# An antibody Fv against a Schaedlerella helix-turn-helix domain-containing protein

Target sequence: MQALIRKAEMDYCRSVRTLSRTNSRNTLVKRCKNMVYQQLHSRITSKDLAEQLEVSQSYLSRLFVREEGMKLTNYIAHVKIEAAKKKLLYTRDSYEEIAYALGFSTQSHFGQVFKKYAGMTPGQYQKLYRN

Starting Fv, numbered sequentially along each chain: VH: QVQLQQSGADLVRPGASVKLSCTASGFTVANRDIHWVKQRPEQGLEWIGRIYLQFDDIKYAPKFQDKATLTADTSSNTAYLQLSSLTSEDTAVYYCGRGYIPKSWGQGTTLTVSS VL: DIVMTQSQKLMSTSVGDRVSITCKASQIIEEELAWYQQKPGQSPKPLIYLATNRYTGVPDRFTGSGSGTDFTLTINNVQSDDLADYFCLQFYDDVRTFGAGTKLELK

Computed backbone of the complex, before any changes:
Amino acid sequence: MQALIRKAEMDYCRSVRTLSRTNSRNTLVKRCKNMVYQQLHSRITSKDLAEQLEVSQSYLSRLFVREEGMKLTNYIAHVKIEAAKKKLLYTRDSYEEIAYALGFSTQSHFGQVFKKYAGMTPGQYQKLYRN
Amino acid sequence: QVQLQQSGADLVRPGASVKLSCTASGFTVANRDIHWVKQRPEQGLEWIGRIYLQFDDIKYAPKFQDKATLTADTSSNTAYLQLSSLTSEDTAVYYCGRGYIPKSWGQGTTLTVSS
Amino acid sequence: DIVMTQSQKLMSTSVGDRVSITCKASQIIEEELAWYQQKPGQSPKPLIYLATNRYTGVPDRFTGSGSGTDFTLTINNVQSDDLADYFCLQFYDDVRTFGAGTKLELK
């Protein structure tokens, strides 16, 4: 589990760095992304991140859209679901264990978010891509 | 609640080094921006740099890159400004400030460089 | 470095007046500007962040305005307690820079 989370963090950081190498100028946004990865195992809110960064939630949200072209809440979900995909393929964890490991309160909520961002259920994803 | 307590006034000779301290209470120094600012007598504020220890993130103004060294120690909850090769130009009050947009400030430390 | 220019070094005023202190950036910094007040022998006191937002406890006679490169701190109904130095700070760049300051004094 920890190795899979660390791998997901590394894969995402590499992907973001490649796509926006010259555009990651903003220190606050870079710290925010790092905090999302460091807190991936817990329920993460933009309010909590803004508090840790000592800025208003509205300023952090606006700045994140300006620098990344997407909402912070969508970024958090995307990172969690990419980590979930790797857990589904490379571990024997149950869907409940994966949901808990990624800070979801219930398996049902995890399944809803996974389907929203992956386009299919966790079970469908696992069946399609696990070999 | 949030407080920054700076070290007392210091009198030093040219060519020496000095280490000024800024002790935090009401928050953890490691996960906040700590800025350092210089103010010479009857002059404006000059930004020296800032440290964010959690991510090993230190930034200096170009003017101070070879003059100042910023460190912090989590066990004592204290940020430090070290100034090297002191000259009369380094005679000033030095402030530490907390926050991305610095908001909470220490009381200042007066440094006098005199032969 | 982004240069912050406060063109007025000294402004003389009277209690009850309206005063406008200006700050100009050498490049577009959007709204990423803060204002500080400093009295002799004291550390800076935060007034305004993000060009227009007052910190808690700052009287509503202090008003920040502007965006881009041109910014203004307006003090309505100046009080004797408002006689101080005023500095702008940009935080658009990681390398912060202050304006040189504007001293507000009584006529």

Nothing was tested in the lab: all structures and effects on binding described here are a model's predictions.

## Around target Tyr59 and Glu54

The first variant, VL Phe91Tyr, changed a CDR-L3 residue that lay against target Tyr59. It ranked level with the starting design and was not kept. The tyrosine only grazed Tyr59, and its hydroxyl apparently added nothing useful.

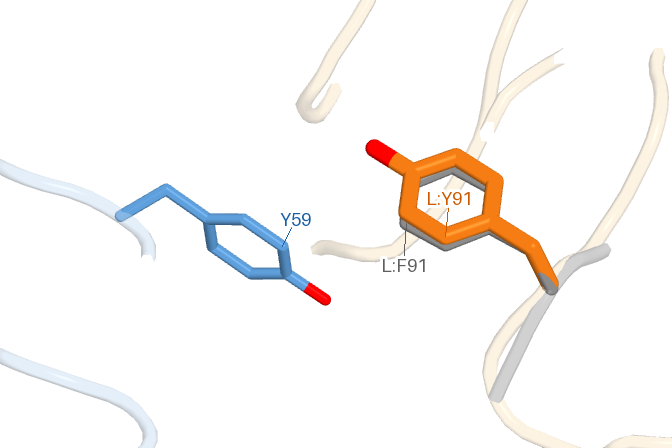
VL Phe91Tyr beside target Tyr59, with the old side chain in gray, the new one in orange and target residues in blue. Throughout, dashed lines are the polar contacts of just the one model drawn; some don't hold up in repeat predictions, and the text doesn't count them.

VH Lys103Phe replaced a CDR-H3 lysine that had no lasting contact with the target. This variant ranked higher and became the best design so far. The new ring rested against target Glu54, while VH Arg32 lost its hydrogen bond to the backbone of target Gln52. A lysine might seem the natural partner for a glutamate, but a rigid ring covering part of the residue probably contributed more than a flexible charge that never settled there.

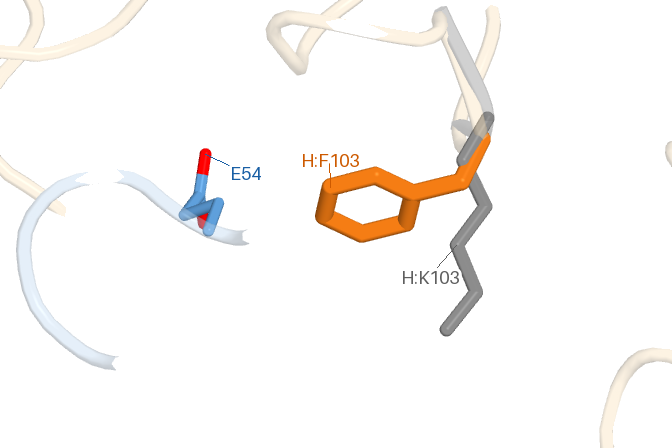
VH Lys103Phe with target Glu54.

## The heavy chain at target Leu28, Arg31 and Gln38

VH Asp33Thr + VH Tyr100His altered a salt bridge from CDR-H1 to target Arg31 and a CDR-H3 ring that packed against target Leu28 and Val55. The ranking hardly moved, and neither substitution was retained. VH Thr33 hydrogen-bonded to Arg31, and VH His100 touched target Ser24 as well as Leu28 and Val55. VL Glu30 and Glu32 gained salt bridges to target Arg25, while VL Phe91 came away from target Tyr59. Gains and losses may have cancelled out.

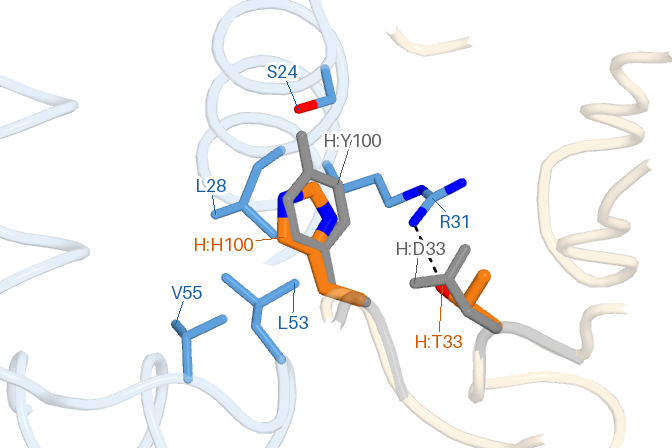
VH Asp33Thr + VH Tyr100His with target Ser24, Leu28, Arg31 and Val55, the old binder superimposed on the new pose.

VH Phe55Arg + VL Glu32Pro touched both chains. The CDR-H2 phenylalanine had lain along target Arg31, Asn34, Met35 and Gln38. The CDR-L1 glutamate had packed against and hydrogen-bonded to target Tyr59, and formed a salt bridge with target Arg66. The pair ranked far lower than the best design so far, and the model could not place it reliably. A positive charge near Arg31 and a proline unable to make the glutamate's polar contacts were both plausible causes.

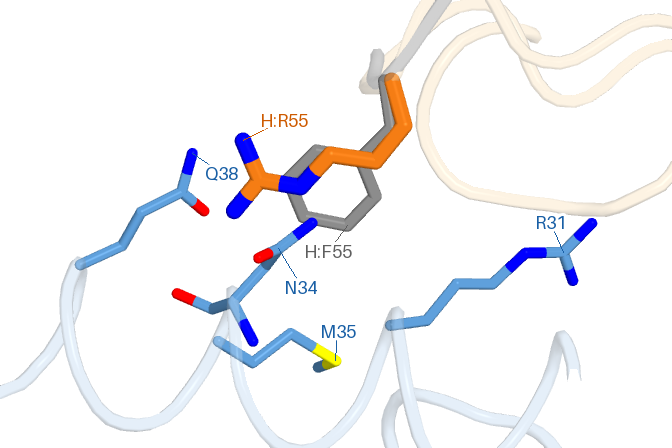
VH Phe55Arg near target Arg31, Asn34, Met35 and Gln38, with the variant superimposed on the earlier pose.

VH Tyr52Arg exchanged a CDR-H2 ring that leaned on target Arg31. The variant ranked much worse, with no dependable binding pose. An aromatic face suits an arginine side chain, whereas a second arginine would probably repel it, especially with VH Arg50 already nearby.

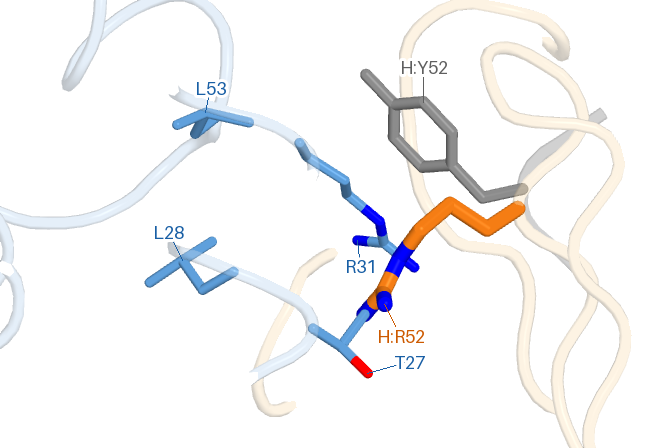
VH Tyr52Arg near target Thr27, Leu28 and Arg31, with the variant overlaid on the earlier pose.

VH Tyr100Arg returned to the ring covering target Leu28 and Val55. It fell far lower in the ranking. The arginine still touched Leu28 and hydrogen-bonded to target Ser24, but left Val55. VH Phe55 also lost target Met35, and VL Phe91 lost target Tyr59. A long, charged side chain was likely a poor cover for a hydrophobic patch flanked by target arginines.

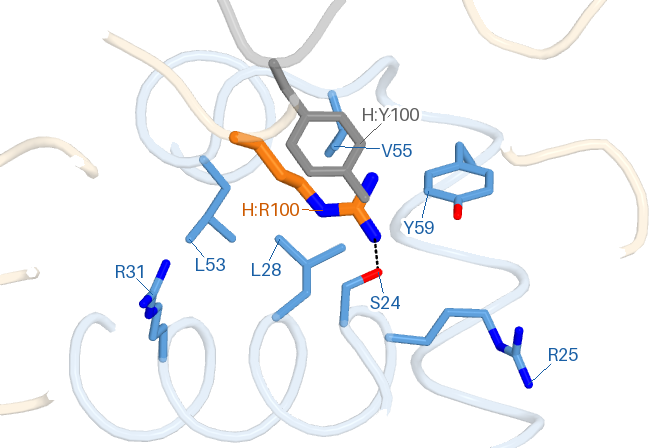
VH Tyr100Arg among target Ser24, Arg25, Leu28, Arg31 and Val55.

VH Gln54Tyr + VH Phe55Trp enlarged two CDR-H2 neighbours. The glutamine had hydrogen-bonded to target Gln38, and the phenylalanine had spanned the target helix from Arg31 to Gln38. Together they ranked far worse. VH Tyr54 only brushed Gln38, and VH Trp55 kept Asn34 and Gln38 but not Arg31 or Met35. The larger rings seemed to fit this surface less closely, though the loss could not be assigned to either alone.

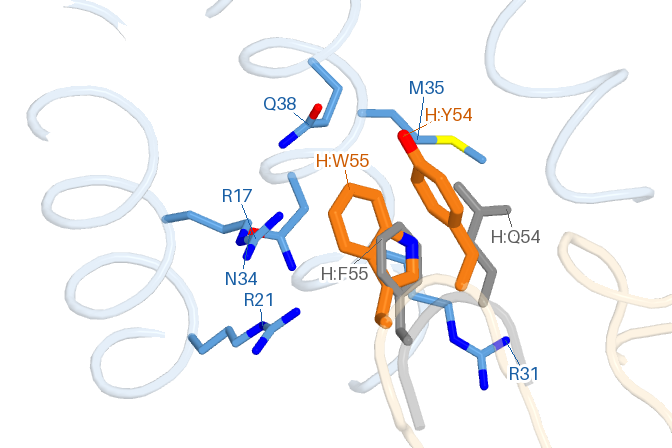
VH Gln54Tyr + VH Phe55Trp along target Arg31, Asn34, Met35 and Gln38.

## CDR-L3 and CDR-H2 along the target helix

VL Tyr92Leu replaced a CDR-L3 tyrosine that made only a glancing contact with target Arg66. It ranked better and was carried forward alongside VH Phe103. The leucine packed against target Arg25, and its backbone hydrogen-bonded to target Ser24, including a bond between the two main chains. VH Tyr100 gained packing and hydrogen bonds at Ser24 too. Since leucine's side chain cannot form hydrogen bonds, its smaller size probably helped by letting the loop sit closer to the start of this helix.

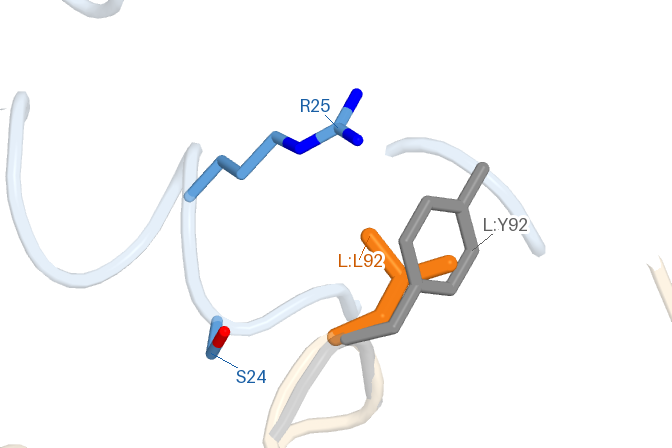
VL Tyr92Leu with target Ser24 and Arg25, the old binder superimposed on the new pose.

VH Phe55Tyr added a hydroxyl to the ring that now contacted target Arg31, Asn34 and Gln38. The variant ranked about the same, so the phenylalanine stayed. Tyrosine preserved that packing and added a hydrogen bond to Gln38, while VL Glu31 lost its packing against target Tyr59. An exposed hydrogen bond often gains little, because it replaces bonds to water, and that may have applied here.

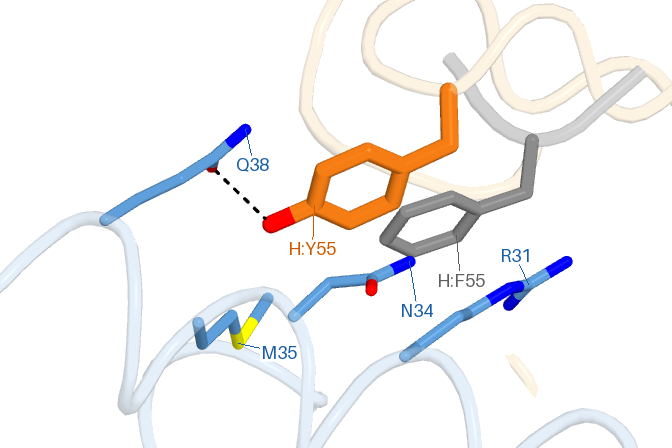
VH Phe55Tyr with target Arg31, Asn34, Met35 and Gln38.

## CDR-H1 and the light chain loops

VH Arg32Lys + VL Arg96Lys shortened two basic side chains. The CDR-H1 arginine had packed against target Glu54 and formed a salt bridge with it, while the CDR-L3 arginine had just skimmed target Ser24. This combination ranked far lower. VH Lys32 kept the packing without the salt bridge, VL Lys96 had no stable target contact, and VH Tyr100 lost all its contacts with Ser24. VL Arg96 may have helped organize the loops around Ser24, but this variant did not separate the two substitutions.

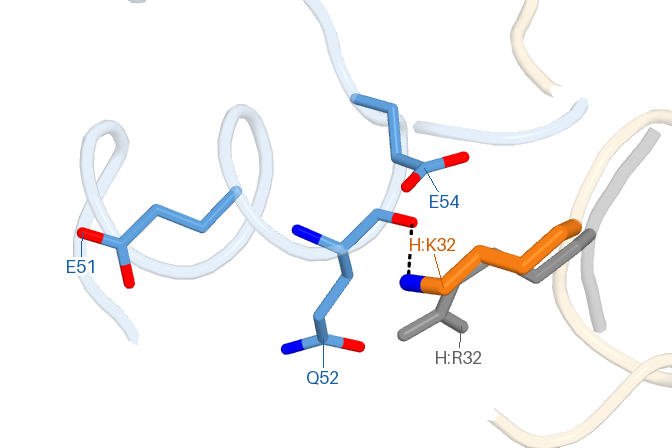
VH Arg32Lys near target Glu51, Gln52 and Glu54.

VH Arg32Asn changed only the arginine paired with target Glu54. It ranked much worse, and the model found no convincing pose. Asparagine is short and neutral, so it probably offered neither the reach to lie along Glu54 nor a charge to complement it.

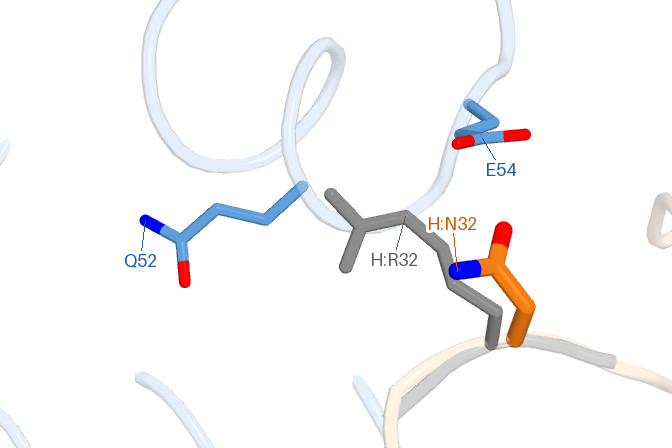
VH Arg32Asn near target Gln52 and Glu54.

VH Asp33Glu + VL Phe91Val lengthened the acid paired with target Arg31 and shrank a residue whose backbone now hydrogen-bonded to target Ser24. The result ranked far below the best design so far. VH Glu33 kept the salt bridge, and VH Arg32 regained its bond to the target Gln52 backbone. However, VL Val91 made no consistent target contact, and VH Tyr100 again lost Ser24. The missing ring may have loosened the fit there, although the longer acid could also have shifted the binder.

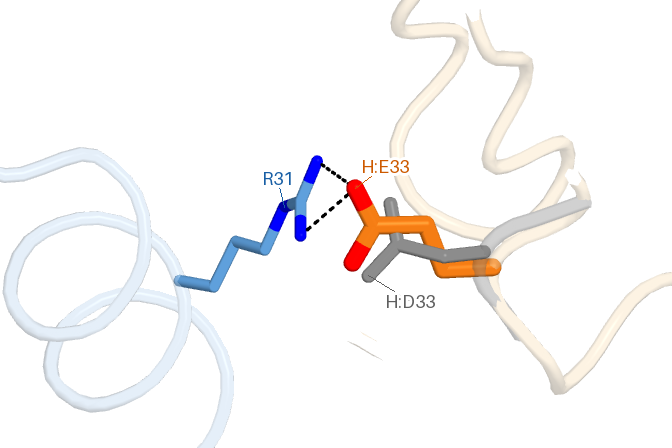
VH Asp33Glu with target Arg31.

VH Asp33Trp + VL Glu31Ile made two acids hydrophobic. The aspartate had paired with target Arg31, and the CDR-L1 glutamate had paired with target Arg62 and packed against target Tyr59. The variant ranked far worse and yielded no trustworthy pose. Removing two charge partners from an arginine-rich surface was a likely cause, and the bulk of tryptophan may have added to it.

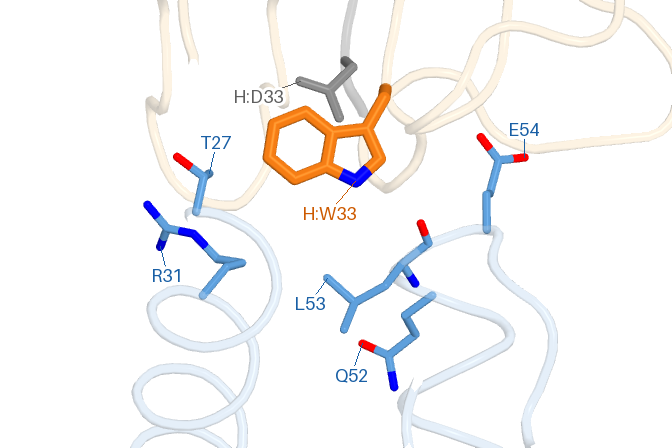
VH Asp33Trp near target Thr27, Arg31, Leu53 and Glu54.

## The heavy chain at the target Glu54 and Val55 loop

VH Phe103Leu put an aliphatic side chain in place of the ring resting on target Glu54. It ranked lower. The leucine did not hold a target contact, and packing was also lost between VL Glu31 and target Tyr59 and between VL Asp94 and target Ser24. With both lysine and leucine ranking below phenylalanine, the ring's reach and flat shape seemed to matter more than hydrophobicity alone.

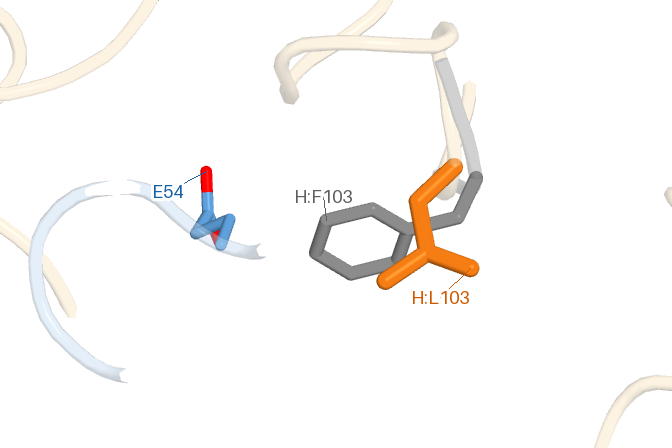
VH Phe103Leu with target Glu54.

VH Arg32Lys + VH Tyr100Phe changed the arginine that packed and formed a salt bridge at target Glu54, and the tyrosine that covered target Ser24, Leu28 and Val55 while hydrogen-bonding to Ser24. The pair ranked higher, and both substitutions were kept. VH Lys32 packed against Glu54 and hydrogen-bonded to the target Gln52 backbone. VH Phe100 retained all three packing contacts without the hydrogen bonds.

A fully nonpolar ring may have suited this patch, but neither substitution was tried alone, and the contacts did not clearly explain the gain. The result did show that the VH Arg32 salt bridge and the VH Tyr100 hydroxyl were dispensable in this combination. It also pointed suspicion at VL Arg96Lys in the earlier double-lysine variant.

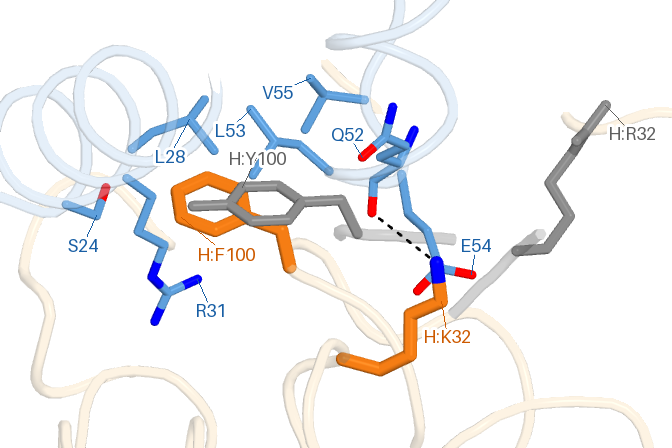
VH Arg32Lys + VH Tyr100Phe with target Ser24, Leu28, Gln52, Glu54 and Val55.

## The interface as a whole

That variant was the best overall, carrying VH Arg32Lys + VH Tyr100Phe + VH Lys103Phe + VL Tyr92Leu. It ranked far higher than the starting design, and its interface was predicted with confidence.

Final sequence: VH: QVQLQQSGADLVRPGASVKLSCTASGFTVANKDIHWVKQRPEQGLEWIGRIYLQFDDIKYAPKFQDKATLTADTSSNTAYLQLSSLTSEDTAVYYCGRGFIPFSWGQGTTLTVSS VL: DIVMTQSQKLMSTSVGDRVSITCKASQIIEEELAWYQQKPGQSPKPLIYLATNRYTGVPDRFTGSGSGTDFTLTINNVQSDDLADYFCLQFLDDVRTFGAGTKLELK

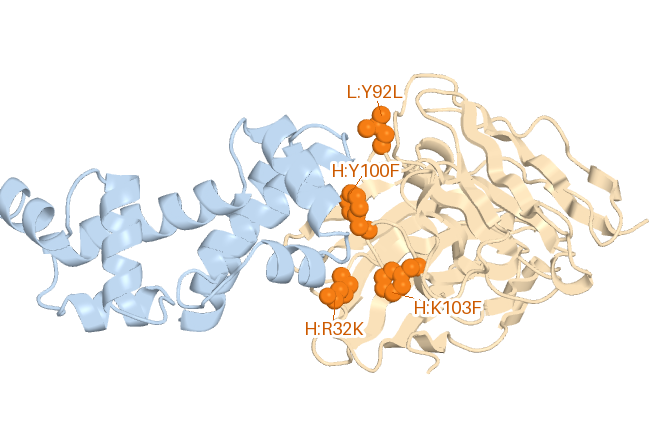
The final complex, with the target in pale blue, the binder in pale orange and side chains that differ from the start as orange spheres.

The predictions favored acids and aromatic rings facing this target's arginines. VH Asp33 and Asp57 paired with target Arg31, and VH Tyr52 and Phe55 packed against it, with tyrosine serving equally at VH 55. VL Glu30, Glu31 and Glu32 between them met target Arg25, Arg62 and Arg66.

At target Glu54, the favored arrangement was a ring at VH 103 and a long basic side chain at VH 32, with VH Arg98 supplying a salt bridge. Target Leu28 and Val55 suited a ring at VH 100, and target Tyr59 a ring at VL 91. Leucine at VL 92 accompanied backbone hydrogen bonding to target Ser24.

The predictions argued against arginine at VH 52 or 100, asparagine at VH 32 and leucine at VH 103. On the weaker evidence of paired substitutions, they also discouraged bulkier residues at VH 54 and 55, hydrophobic replacements for the acids, and shortening VL Phe91 or Arg96.